# A nanobody against bacterial TnpV

The target is the bacterial protein TnpV, and its largely helical site mixes greasy side chains with charged ones. A binder has to cover the nonpolar patches without stranding a charge away from water or a partner. Every structure and outcome here is a computer's prediction, and none comes from an experiment.

Target sequence: MKEKIIENGIEYVKRGDYYYPNVEVPKKRYPIGVYGRLHKEFIKEYRKGFYTSLILQGKLDEYIYEIDREAYNMLNDLISKYAEQEGVTEKLKAENQMLWVQRMNNIRSRVTDIVNSDFIFV

Starting nanobody (VHH): QVQLVESGGGLVQAGGSLRLSCAVSGRTFIVFIVGWFRQAPGKEREFVAGIRIYTGTTYVADSAKGRFTISRDNAKNSVYLQMDSLKPEDTALYYCAASKKIPGINPSSPDSYDYWGQGTQVTVSS

Folding the sequences together gives this model.
């Protein structure tokens, strides 16, 4: 079974049960993670007018990418600030690694809740 | 609550430069957009520039493009407006504003902003 064939000088690629021309189609790539996917589902369900407007403008993928980036930047910033405020430092890690892990996990859990409630599901 | 304090205003000659600062305190990591607005006597409050705190994406009004630059320093919880090639028509009270809202926000609309500073006066002489 061939994944690619050439017919009349045109390369075709198999996608499912059919072969399609392998031609360049310009498309921006917007890699998104969990936060982007969660927000997309949220606005699709609870912000339908806004969601539809983004689709009609061709702006949905770009918007979700920006939200995904903002969410991860917010997550990292808040984790860093809470760790500093609560004394969860490299010194603590060197002195008591188990305690450091426990406190860092607690911080991550609290920050994840904040990002979800204040940013993603809004 | 989020508190905003503007500074850096003053008197400057036309063609000169000023750098405005907006210090954001309180729950600063919940603020997602900071904007600069201005209001001259007898006129409505006008959008100048804005920045998304966590991505650095900027918005600049047409009247300020090429002359004003907005930037951020998240470590200092501050946003800056660098104002170059100043003109007498830039004379106004400049306000810093901040928003907690992201979906569908219009950065140029005052209604998009939840918190406002007291303003810093910029006067550009001929």
């Amino acid at each position: 079974m061939k994944e690619k064939i050439i017919e009349n000088g045109i390369e075709y690629v198999k996608r499912g049960d059919y072969y399609y021309p392998n031609v360049e189609v310009p498309k921006k790539r917007y890699p998104i993670g969990v936060y982007g996917r969660l927000h997309k589902e949220f606005i699709k369900e609870y912000r339908k007018g806004f969601y539809t407007s983004l689709i009609l403008q061709g702006k949905l993928d770009e918007y979700i990418y920006e939200i995904d980036r903002e969410a991860y930047n917010m997550l990292n910033d808040l984790i860093s600030k809470y760790a500093e405020q609560e004394g969860v430092t490299e010194k603590l890690k060197a002195e008591n690694q188990m305690l450091w892990v426990q406190r860092m996990n607690n911080i991550r859990s609290r920050v994840t809740d904040i990002v979800n409630s204040d940013f993603i599901f809004v | 609550q989020v508190q905003l304090v503007e500074s850096g205003g003053g008197l400057v000659q036309a063609g000169g430069s000023l750098r405005l600062s907006c210090a954001v305190s309180g729950r600063t990591f919940i603020v997602f957009i900071v904007g600069w607005f201005r209001q001259a006597p007898g006129k409505e409050r006008e959008f100048v520039a804005g920045i998304r705190i966590y991505t650095g994406t900027t918005y600049v009004a047409d009247s300020a493009k090429g002359r004003f630059t907005i930037s951020r320093d998240n470590a200092k919880n501050s946003v800056y407006l660098q104002m170059d090639s100043l003109k007498p028509e830039d004379t106004a009270l400049y306000y810093c504003a901040a928003s907690k809202k992201i979906p569908g926000i219009n950065p140029s609309s005052p209604d998009s902003y939840d918190y406002w500073g007291q303003g810093t006066q910029v006067t550009v002489s001929s």

Residues are numbered sequentially along each chain, not by an antibody scheme. Each trial is made on and compared with the parent, the best design so far.

## CDR1 and its neighbouring loops

Trial 1 changes the binder's Phe29 to His, Arg52 to Lys and Ser99 to Ala. Of the old residues, only Arg52 has a steady contact, a salt bridge to target Glu70. The result is a large predicted gain, and all three edits carry forward.

His29 rests against target Leu78 and Ile114 and hydrogen-bonds to Asp118, while Lys52 keeps the salt bridge and Ala99 makes no lasting contact. Binder Lys101 now reaches target Tyr63, Phe119 and Val122, though binder Tyr54 leaves target Glu70 and binder Ile102 leaves target Phe119. Histidine's polar ring plausibly suits a greasy patch bordered by an acid, but its share of the gain is not isolated.

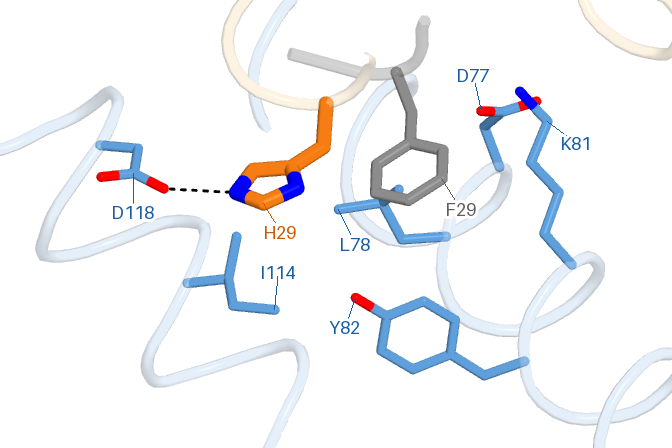
Phe29 to His near target Leu78, Ile114 and Asp118, with the old side chain gray, the new one orange and target residues blue. Only one of the repeated predictions is pictured each time, with dashes for its possible hydrogen bonds; the text goes by what most predictions agree on, which may be fewer bonds.

Trial 2 takes the binder's His29 to Leu and Lys101 to Tyr. His29 touches target Leu78, Ile114 and Asp118; Lys101 hydrogen-bonds to target Tyr63 and lies along Phe119 and Val122. Predicted binding is much weaker. Tyr101 keeps those partners and adds target Ile67, but Leu29 retains only Leu78. Binder Phe32 shifts from target Met74 to Glu70, and binder Asn77 loses its hydrogen bond to target Lys81. Leucine cannot hydrogen-bond to Asp118, which may outweigh anything tyrosine adds.

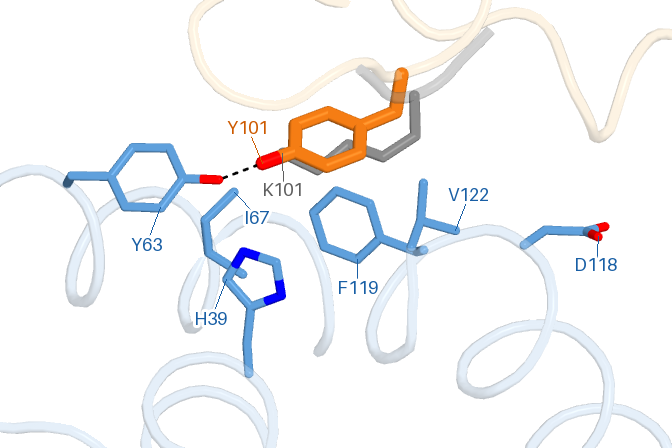
Lys101 to Tyr, with target Tyr63, Ile67, Phe119 and Val122.

In trial 3, the binder's Phe32 goes to Leu, Lys101 to Gln and Ser112 to Asn. Phe32 sits against target Met74 and Phe119, Lys101 meets target Tyr63, Phe119 and Val122, and Ser112 has no regular partner. A large predicted loss follows. Leu32 keeps only Phe119, Gln101 keeps only Val122, and Asn112 stays unengaged. Binder Thr55 and Pro103 also lose target Glu70 and Val122, respectively. Leucine may be too small to span the patch that phenylalanine covers.

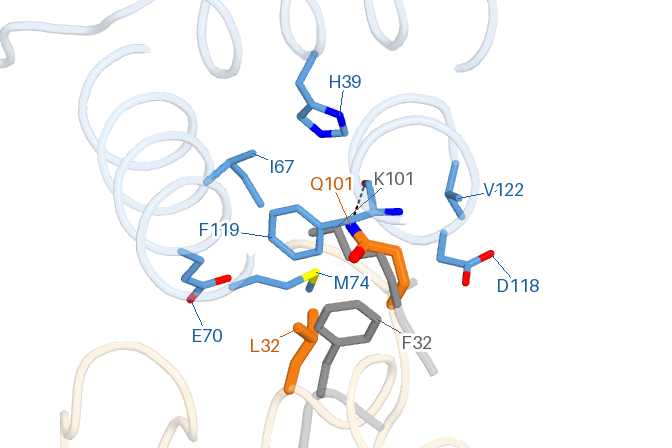
Lys101 to Gln and Phe32 to Leu, near target Met74, Phe119 and Val122.

Trial 4 returns the binder's His29 to Phe and changes Lys101 to Asn. The histidine contacts target Leu78, Ile114 and Asp118, and the lysine target Tyr63, Phe119 and Val122. Predicted binding is sharply reduced, and the nanobody cannot be placed reliably. Losing the bond to Asp118 and shortening residue 101 could both contribute.

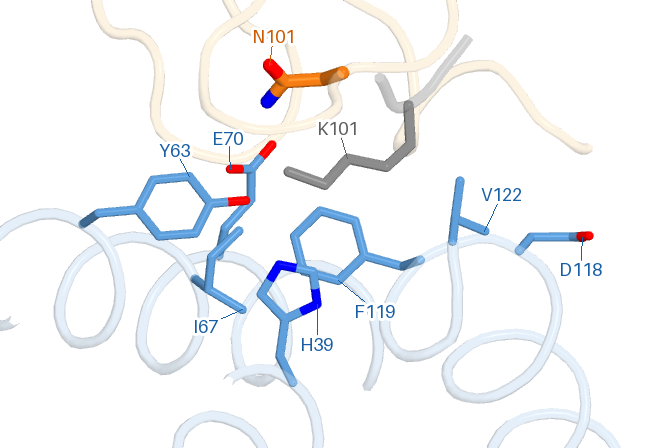
Lys101 to Asn, laid onto the parent's pose beside target Tyr63, Phe119 and Val122.

Trial 5 edits the binder's Phe32 to His and Tyr54 to Asn. Phe32 covers target Met74 and Phe119, while Tyr54 lies against target Asn73, Met74 and Asp77 and hydrogen-bonds through its backbone to Asn73. The pair is predicted to destabilize the complex greatly. No trustworthy arrangement emerges, perhaps because both large rings around Met74 give way to smaller, more polar groups.

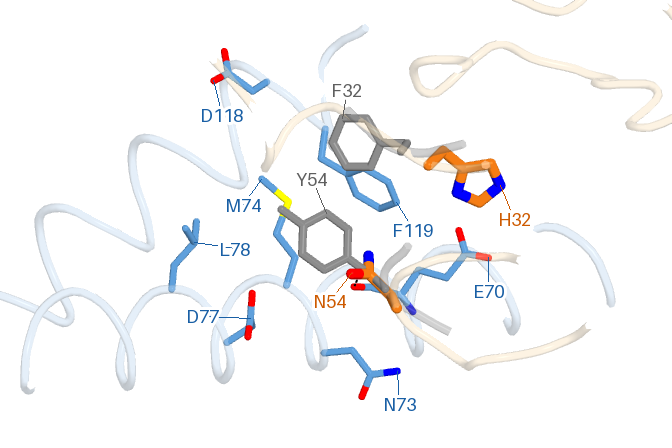
Tyr54 to Asn and Phe32 to His, around target Asn73, Met74, Asp77 and Phe119.

## CDR3 and the surface around target Val122

Trial 6 changes the binder's Thr55 to Asn, Lys101 to Gln and Ser108 to Tyr. Thr55 touches target Glu70, Lys101 touches target Tyr63, Phe119 and Val122, and Ser108 has no steady partner. Predicted binding is improved, making this the parent.

Asn55 stays against Glu70, Gln101 keeps Phe119 and Val122 without the bond to Tyr63, and Tyr108 makes no lasting contact. The contacts do not explain the gain, though removing a charge from a greasy surface may help. Since Gln101 is tolerated here, suspicion in trial 3 shifts toward Leu32.

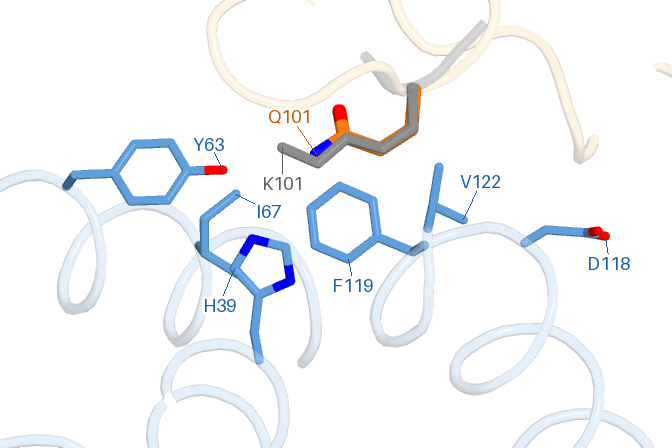
Lys101 to Gln, beside target Tyr63, Phe119 and Val122.

For trial 7, the binder's Phe32 becomes His and Pro103 becomes Trp. In this parent, Phe32 contacts target Met74, Asp118 and Phe119, and Pro103 contacts target Phe50 and Val122. The predicted loss is large. His32 keeps Met74 and Phe119, and Trp103 leans on target Arg47 and Phe50 and hydrogen-bonds to the backbone of Val122. Binder His29 also gains packing against target Met74 and Asp118. New contacts evidently need not help: the loop may miss proline's rigidity, or position 32 may need a less polar ring.

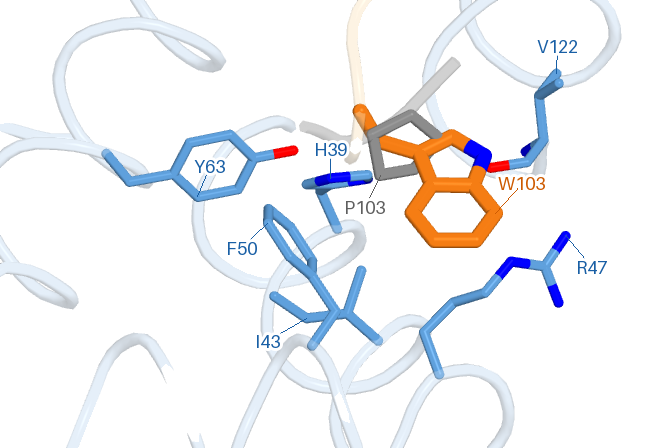
Pro103 to Trp, near target Arg47, Phe50 and Val122.

Trial 8 combines the binder edits Arg27 to Trp, Tyr54 to Arg and Pro103 to Val. Arg27 only grazes target Asp118, Tyr54 engages target Asn73, Met74 and Asp77, and Pro103 meets target Phe50 and Val122. Predicted binding is far weaker, with no dependable placement. Arginine could in principle pair with Asp77, but it may be a poor substitute for a ring against Met74.

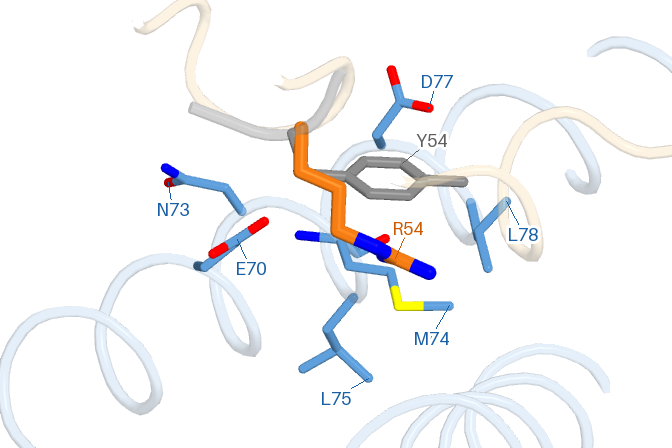
Tyr54 to Arg, laid onto the parent's pose near target Asn73, Met74 and Asp77.

Trial 9 takes the binder's Asn55 to Gln, Gln101 to Asn and Gly104 to Phe. Asn55 rests on target Glu70, Gln101 on target Phe119 and Val122, and Gly104 brushes target Phe50 and Tyr63. Predicted binding is reduced.

Gln55 only skims the helix around Glu70, Asn101 loses Val122, and Phe104 settles against Tyr63. Among other shifts, binder Asn74 gains a hydrogen bond to target Asp77, but the salt bridge from binder Lys52 to target Glu70 and the backbone bond from binder Tyr54 to target Asn73 both disappear. The edits may nudge the nanobody enough to unseat CDR2.

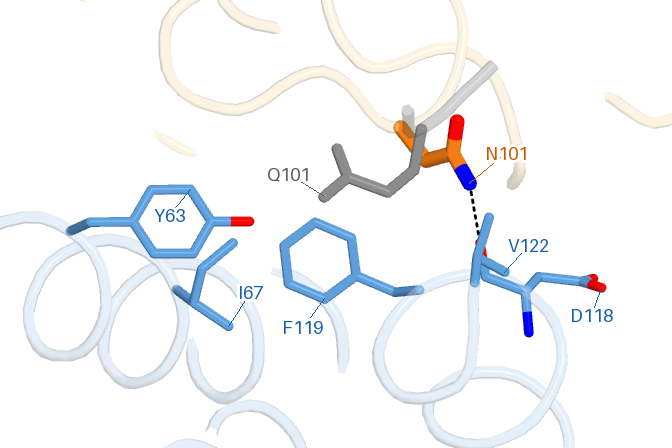
Gln101 to Asn, beside target Phe119 and Val122.

Trial 10 tries Phe32 to Trp and Pro103 to Leu in the binder. Phe32 touches target Met74, Asp118 and Phe119, and Pro103 target Phe50 and Val122. The outcome is a predicted loss. Trp32 keeps Phe119 but trades its other partners for packing and a hydrogen bond with target Glu70, while Leu103 keeps Phe50 and swaps Val122 for target Arg47. Binder His29 and Tyr54 pick up some extra packing. Both larger side chains seem to drift from nonpolar partners toward charged ones.

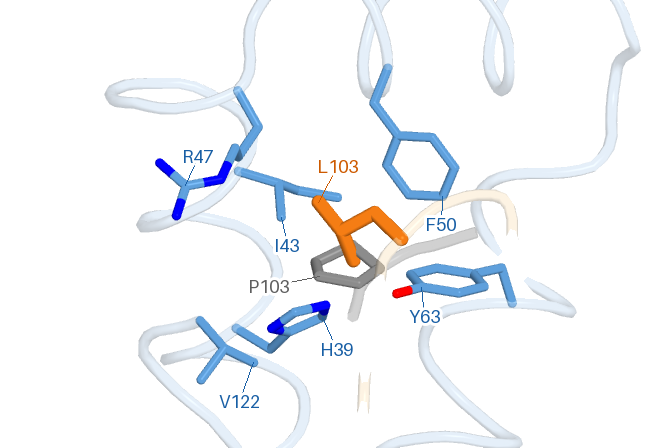
Pro103 to Leu, with target Arg47, Phe50 and Val122.

## The patches around target Met74 and Phe119

In trial 11, the binder's Phe32 goes to Arg and Tyr54 to Lys. Both rings touch target Met74, with Phe32 also reaching Asp118 and Phe119, and Tyr54 reaching Asn73 and Asp77. These edits are predicted to destabilize the complex severely, and its geometry is uncertain. Despite the nearby acids, flexible cations probably cover this nonpolar surface poorly.

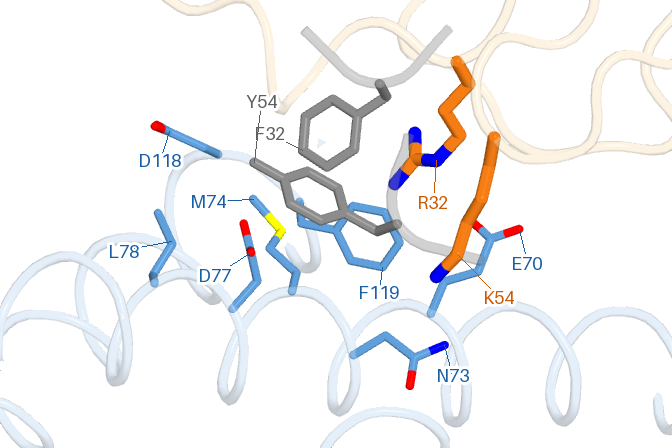
Phe32 to Arg and Tyr54 to Lys, near target Glu70, Met74, Asp77 and Phe119.

Trial 12 pairs the binder's Ile30 to Val with Tyr54 to Arg. Ile30 lies against target Asp118, and Tyr54 contacts target Asn73, Met74 and Asp77. Again there is a large predicted loss and no reliable placement. Valine is only a modest trim, so losing the tyrosine is the likelier cause.

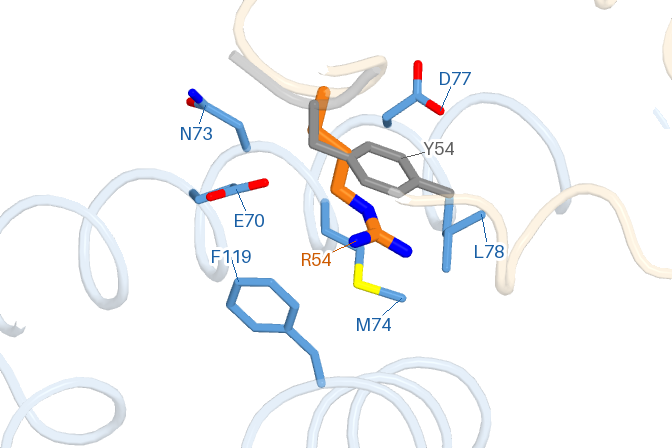
Tyr54 to Arg, laid onto the parent's pose beside target Asn73, Met74 and Asp77.

Trial 13 changes the binder's Arg27 to Asn and Gln101 to Phe. Arg27 makes glancing contact with target Asp118, and Gln101 lies on target Phe119 and Val122. Predicted binding is stronger, and both edits enter the parent.

Phe101 keeps those partners and adds target His39 and Ile67. Asn27 has no steady contact, and binder Ile30 and Phe32 ease away from target Asp118. An aromatic ring likely fills this mostly nonpolar pocket better than an amide, although neither edit is tested alone. The similar Tyr101 of trial 2 may have been masked by the loss of His29.

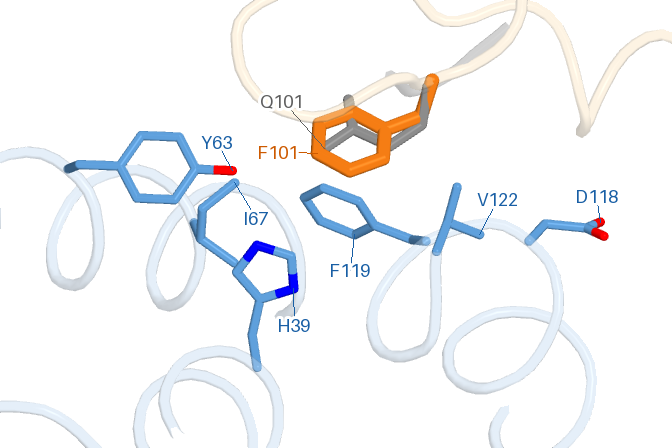
Gln101 to Phe, among target His39, Ile67, Phe119 and Val122.

Trial 14 edits the binder's Ile30 to Phe, Tyr54 to Val and Phe101 to Leu. Ile30 just brushes target Asp118, Tyr54 meets target Asn73, Met74 and Asp77, and Phe101 contacts target His39, Ile67, Phe119 and Val122. Predicted binding is greatly reduced, and the binding mode is unresolved. Smaller aliphatic groups at 54 and 101 may leave gaps that a ring at 30 cannot make up for.

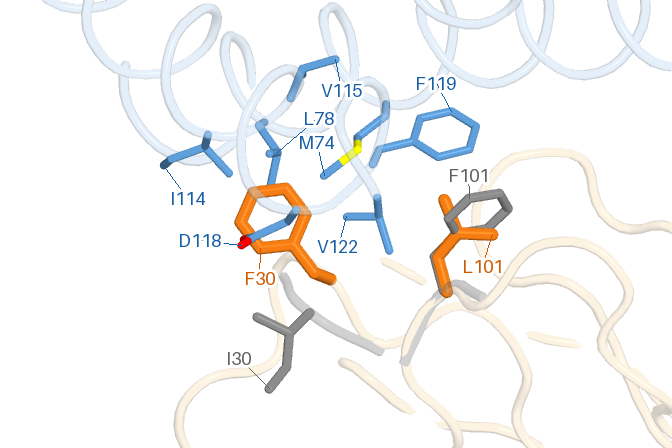
Phe101 to Leu and Ile30 to Phe, laid onto the parent's pose near target Asp118, Phe119 and Val122.

Trial 15 takes the binder's Lys52 to Arg, Tyr54 to Phe and Phe101 to Ile. Lys52 pairs with target Glu70, Tyr54 lies by target Asn73, Met74 and Asp77, and Phe101 occupies the pocket at target Ile67 and Phe119. The predicted loss is large, with no credible placement. Arginine makes the same salt bridge in the starting design, so the missing hydroxyl at 54 or ring at 101 seems more suspect.

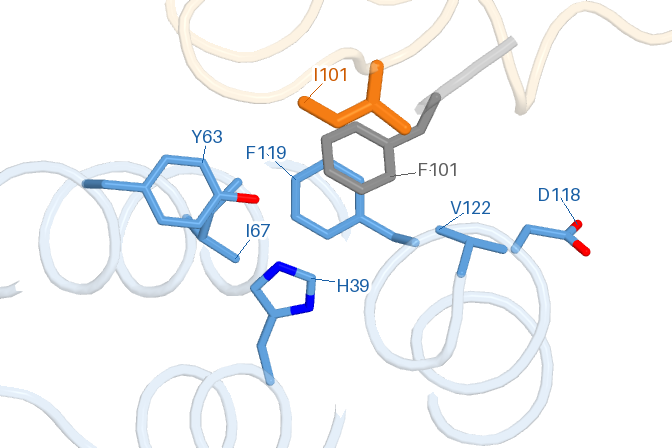
Phe101 to Ile, with target His39, Ile67, Phe119 and Val122.

Trial 16 changes the binder's Phe32 to Ile, Tyr54 to Ser and Phe101 to Leu. Phe32 shares target Met74 with Tyr54 and target Phe119 with Phe101. Predicted binding is much weaker, and no firm arrangement is found. Removing these rings together probably strips away much of the interface's packing.

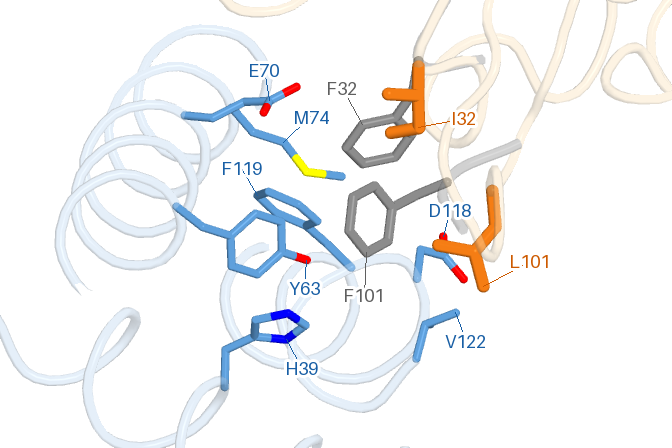
Phe101 to Leu and Phe32 to Ile, laid onto the parent's pose near target Met74, Phe119 and Val122.

In trial 17, the binder's Tyr54 goes to Phe, Phe101 to Ala and Pro103 to Leu. Tyr54 touches target Asn73, Met74 and Asp77, Phe101 target His39, Ile67, Phe119 and Val122, and Pro103 target Phe50 and Val122. The edits are predicted to destabilize the complex strongly, leaving its structure uncertain. Alanine would nearly empty the pocket at 101, so the loss cannot be pinned on tyrosine's hydroxyl.

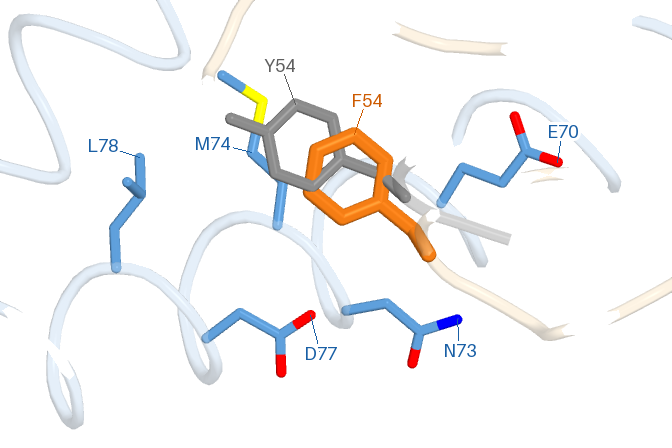
Tyr54 to Phe, beside target Asn73, Met74 and Asp77.

## The whole interface

The best design comes from trial 13, with a confidently modelled interface and far stronger predicted binding than the start. It carries Arg27 to Asn, Phe29 to His, Arg52 to Lys, Thr55 to Asn, Ser99 to Ala, Lys101 to Phe and Ser108 to Tyr.

Final sequence: QVQLVESGGGLVQAGGSLRLSCAVSGNTHIVFIVGWFRQAPGKEREFVAGIKIYNGTTYVADSAKGRFTISRDNAKNSVYLQMDSLKPEDTALYYCAAAKFIPGINPYSPDSYDYWGQGTQVTVSS

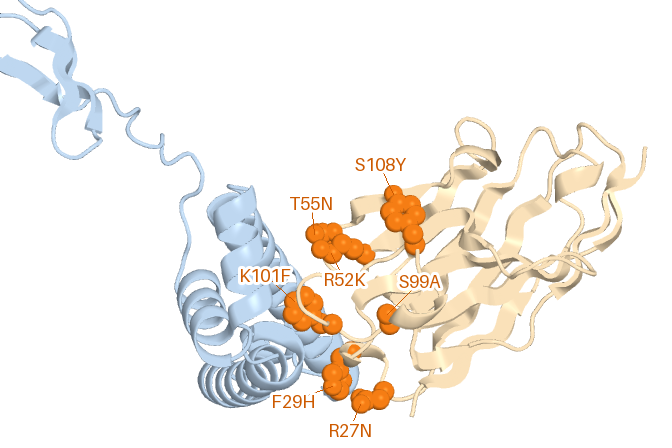
The whole final complex, with the target pale blue, the binder pale orange and side chains that differ from the start as orange spheres.

The predictions favor binder rings on the target's nonpolar patches: Phe32 across Met74 and Phe119, Tyr54 against Met74 and Asp77, and Phe101 among His39, Ile67, Phe119 and Val122. Compact Pro103 suits target Phe50 and Val122.

Polar anchors surround this core. Binder His29 combines packing against target Leu78 and Ile114 with a hydrogen bond to Asp118, a cation at binder position 52 pairs with target Glu70, and the backbone of binder Tyr54 bonds to target Asn73. The nanobody's framework residues Asn74 and Asn77 both hydrogen-bond to target Lys81.

The predictions disfavor purely nonpolar residues at binder position 29, smaller, larger or charged substitutes for Phe32, bulkier replacements for Pro103, and trading Phe101 for an aliphatic residue. Every variant lacking Tyr54 loses a reliable placement, even with phenylalanine there. Because edits always come in combination, these preferences remain inferences.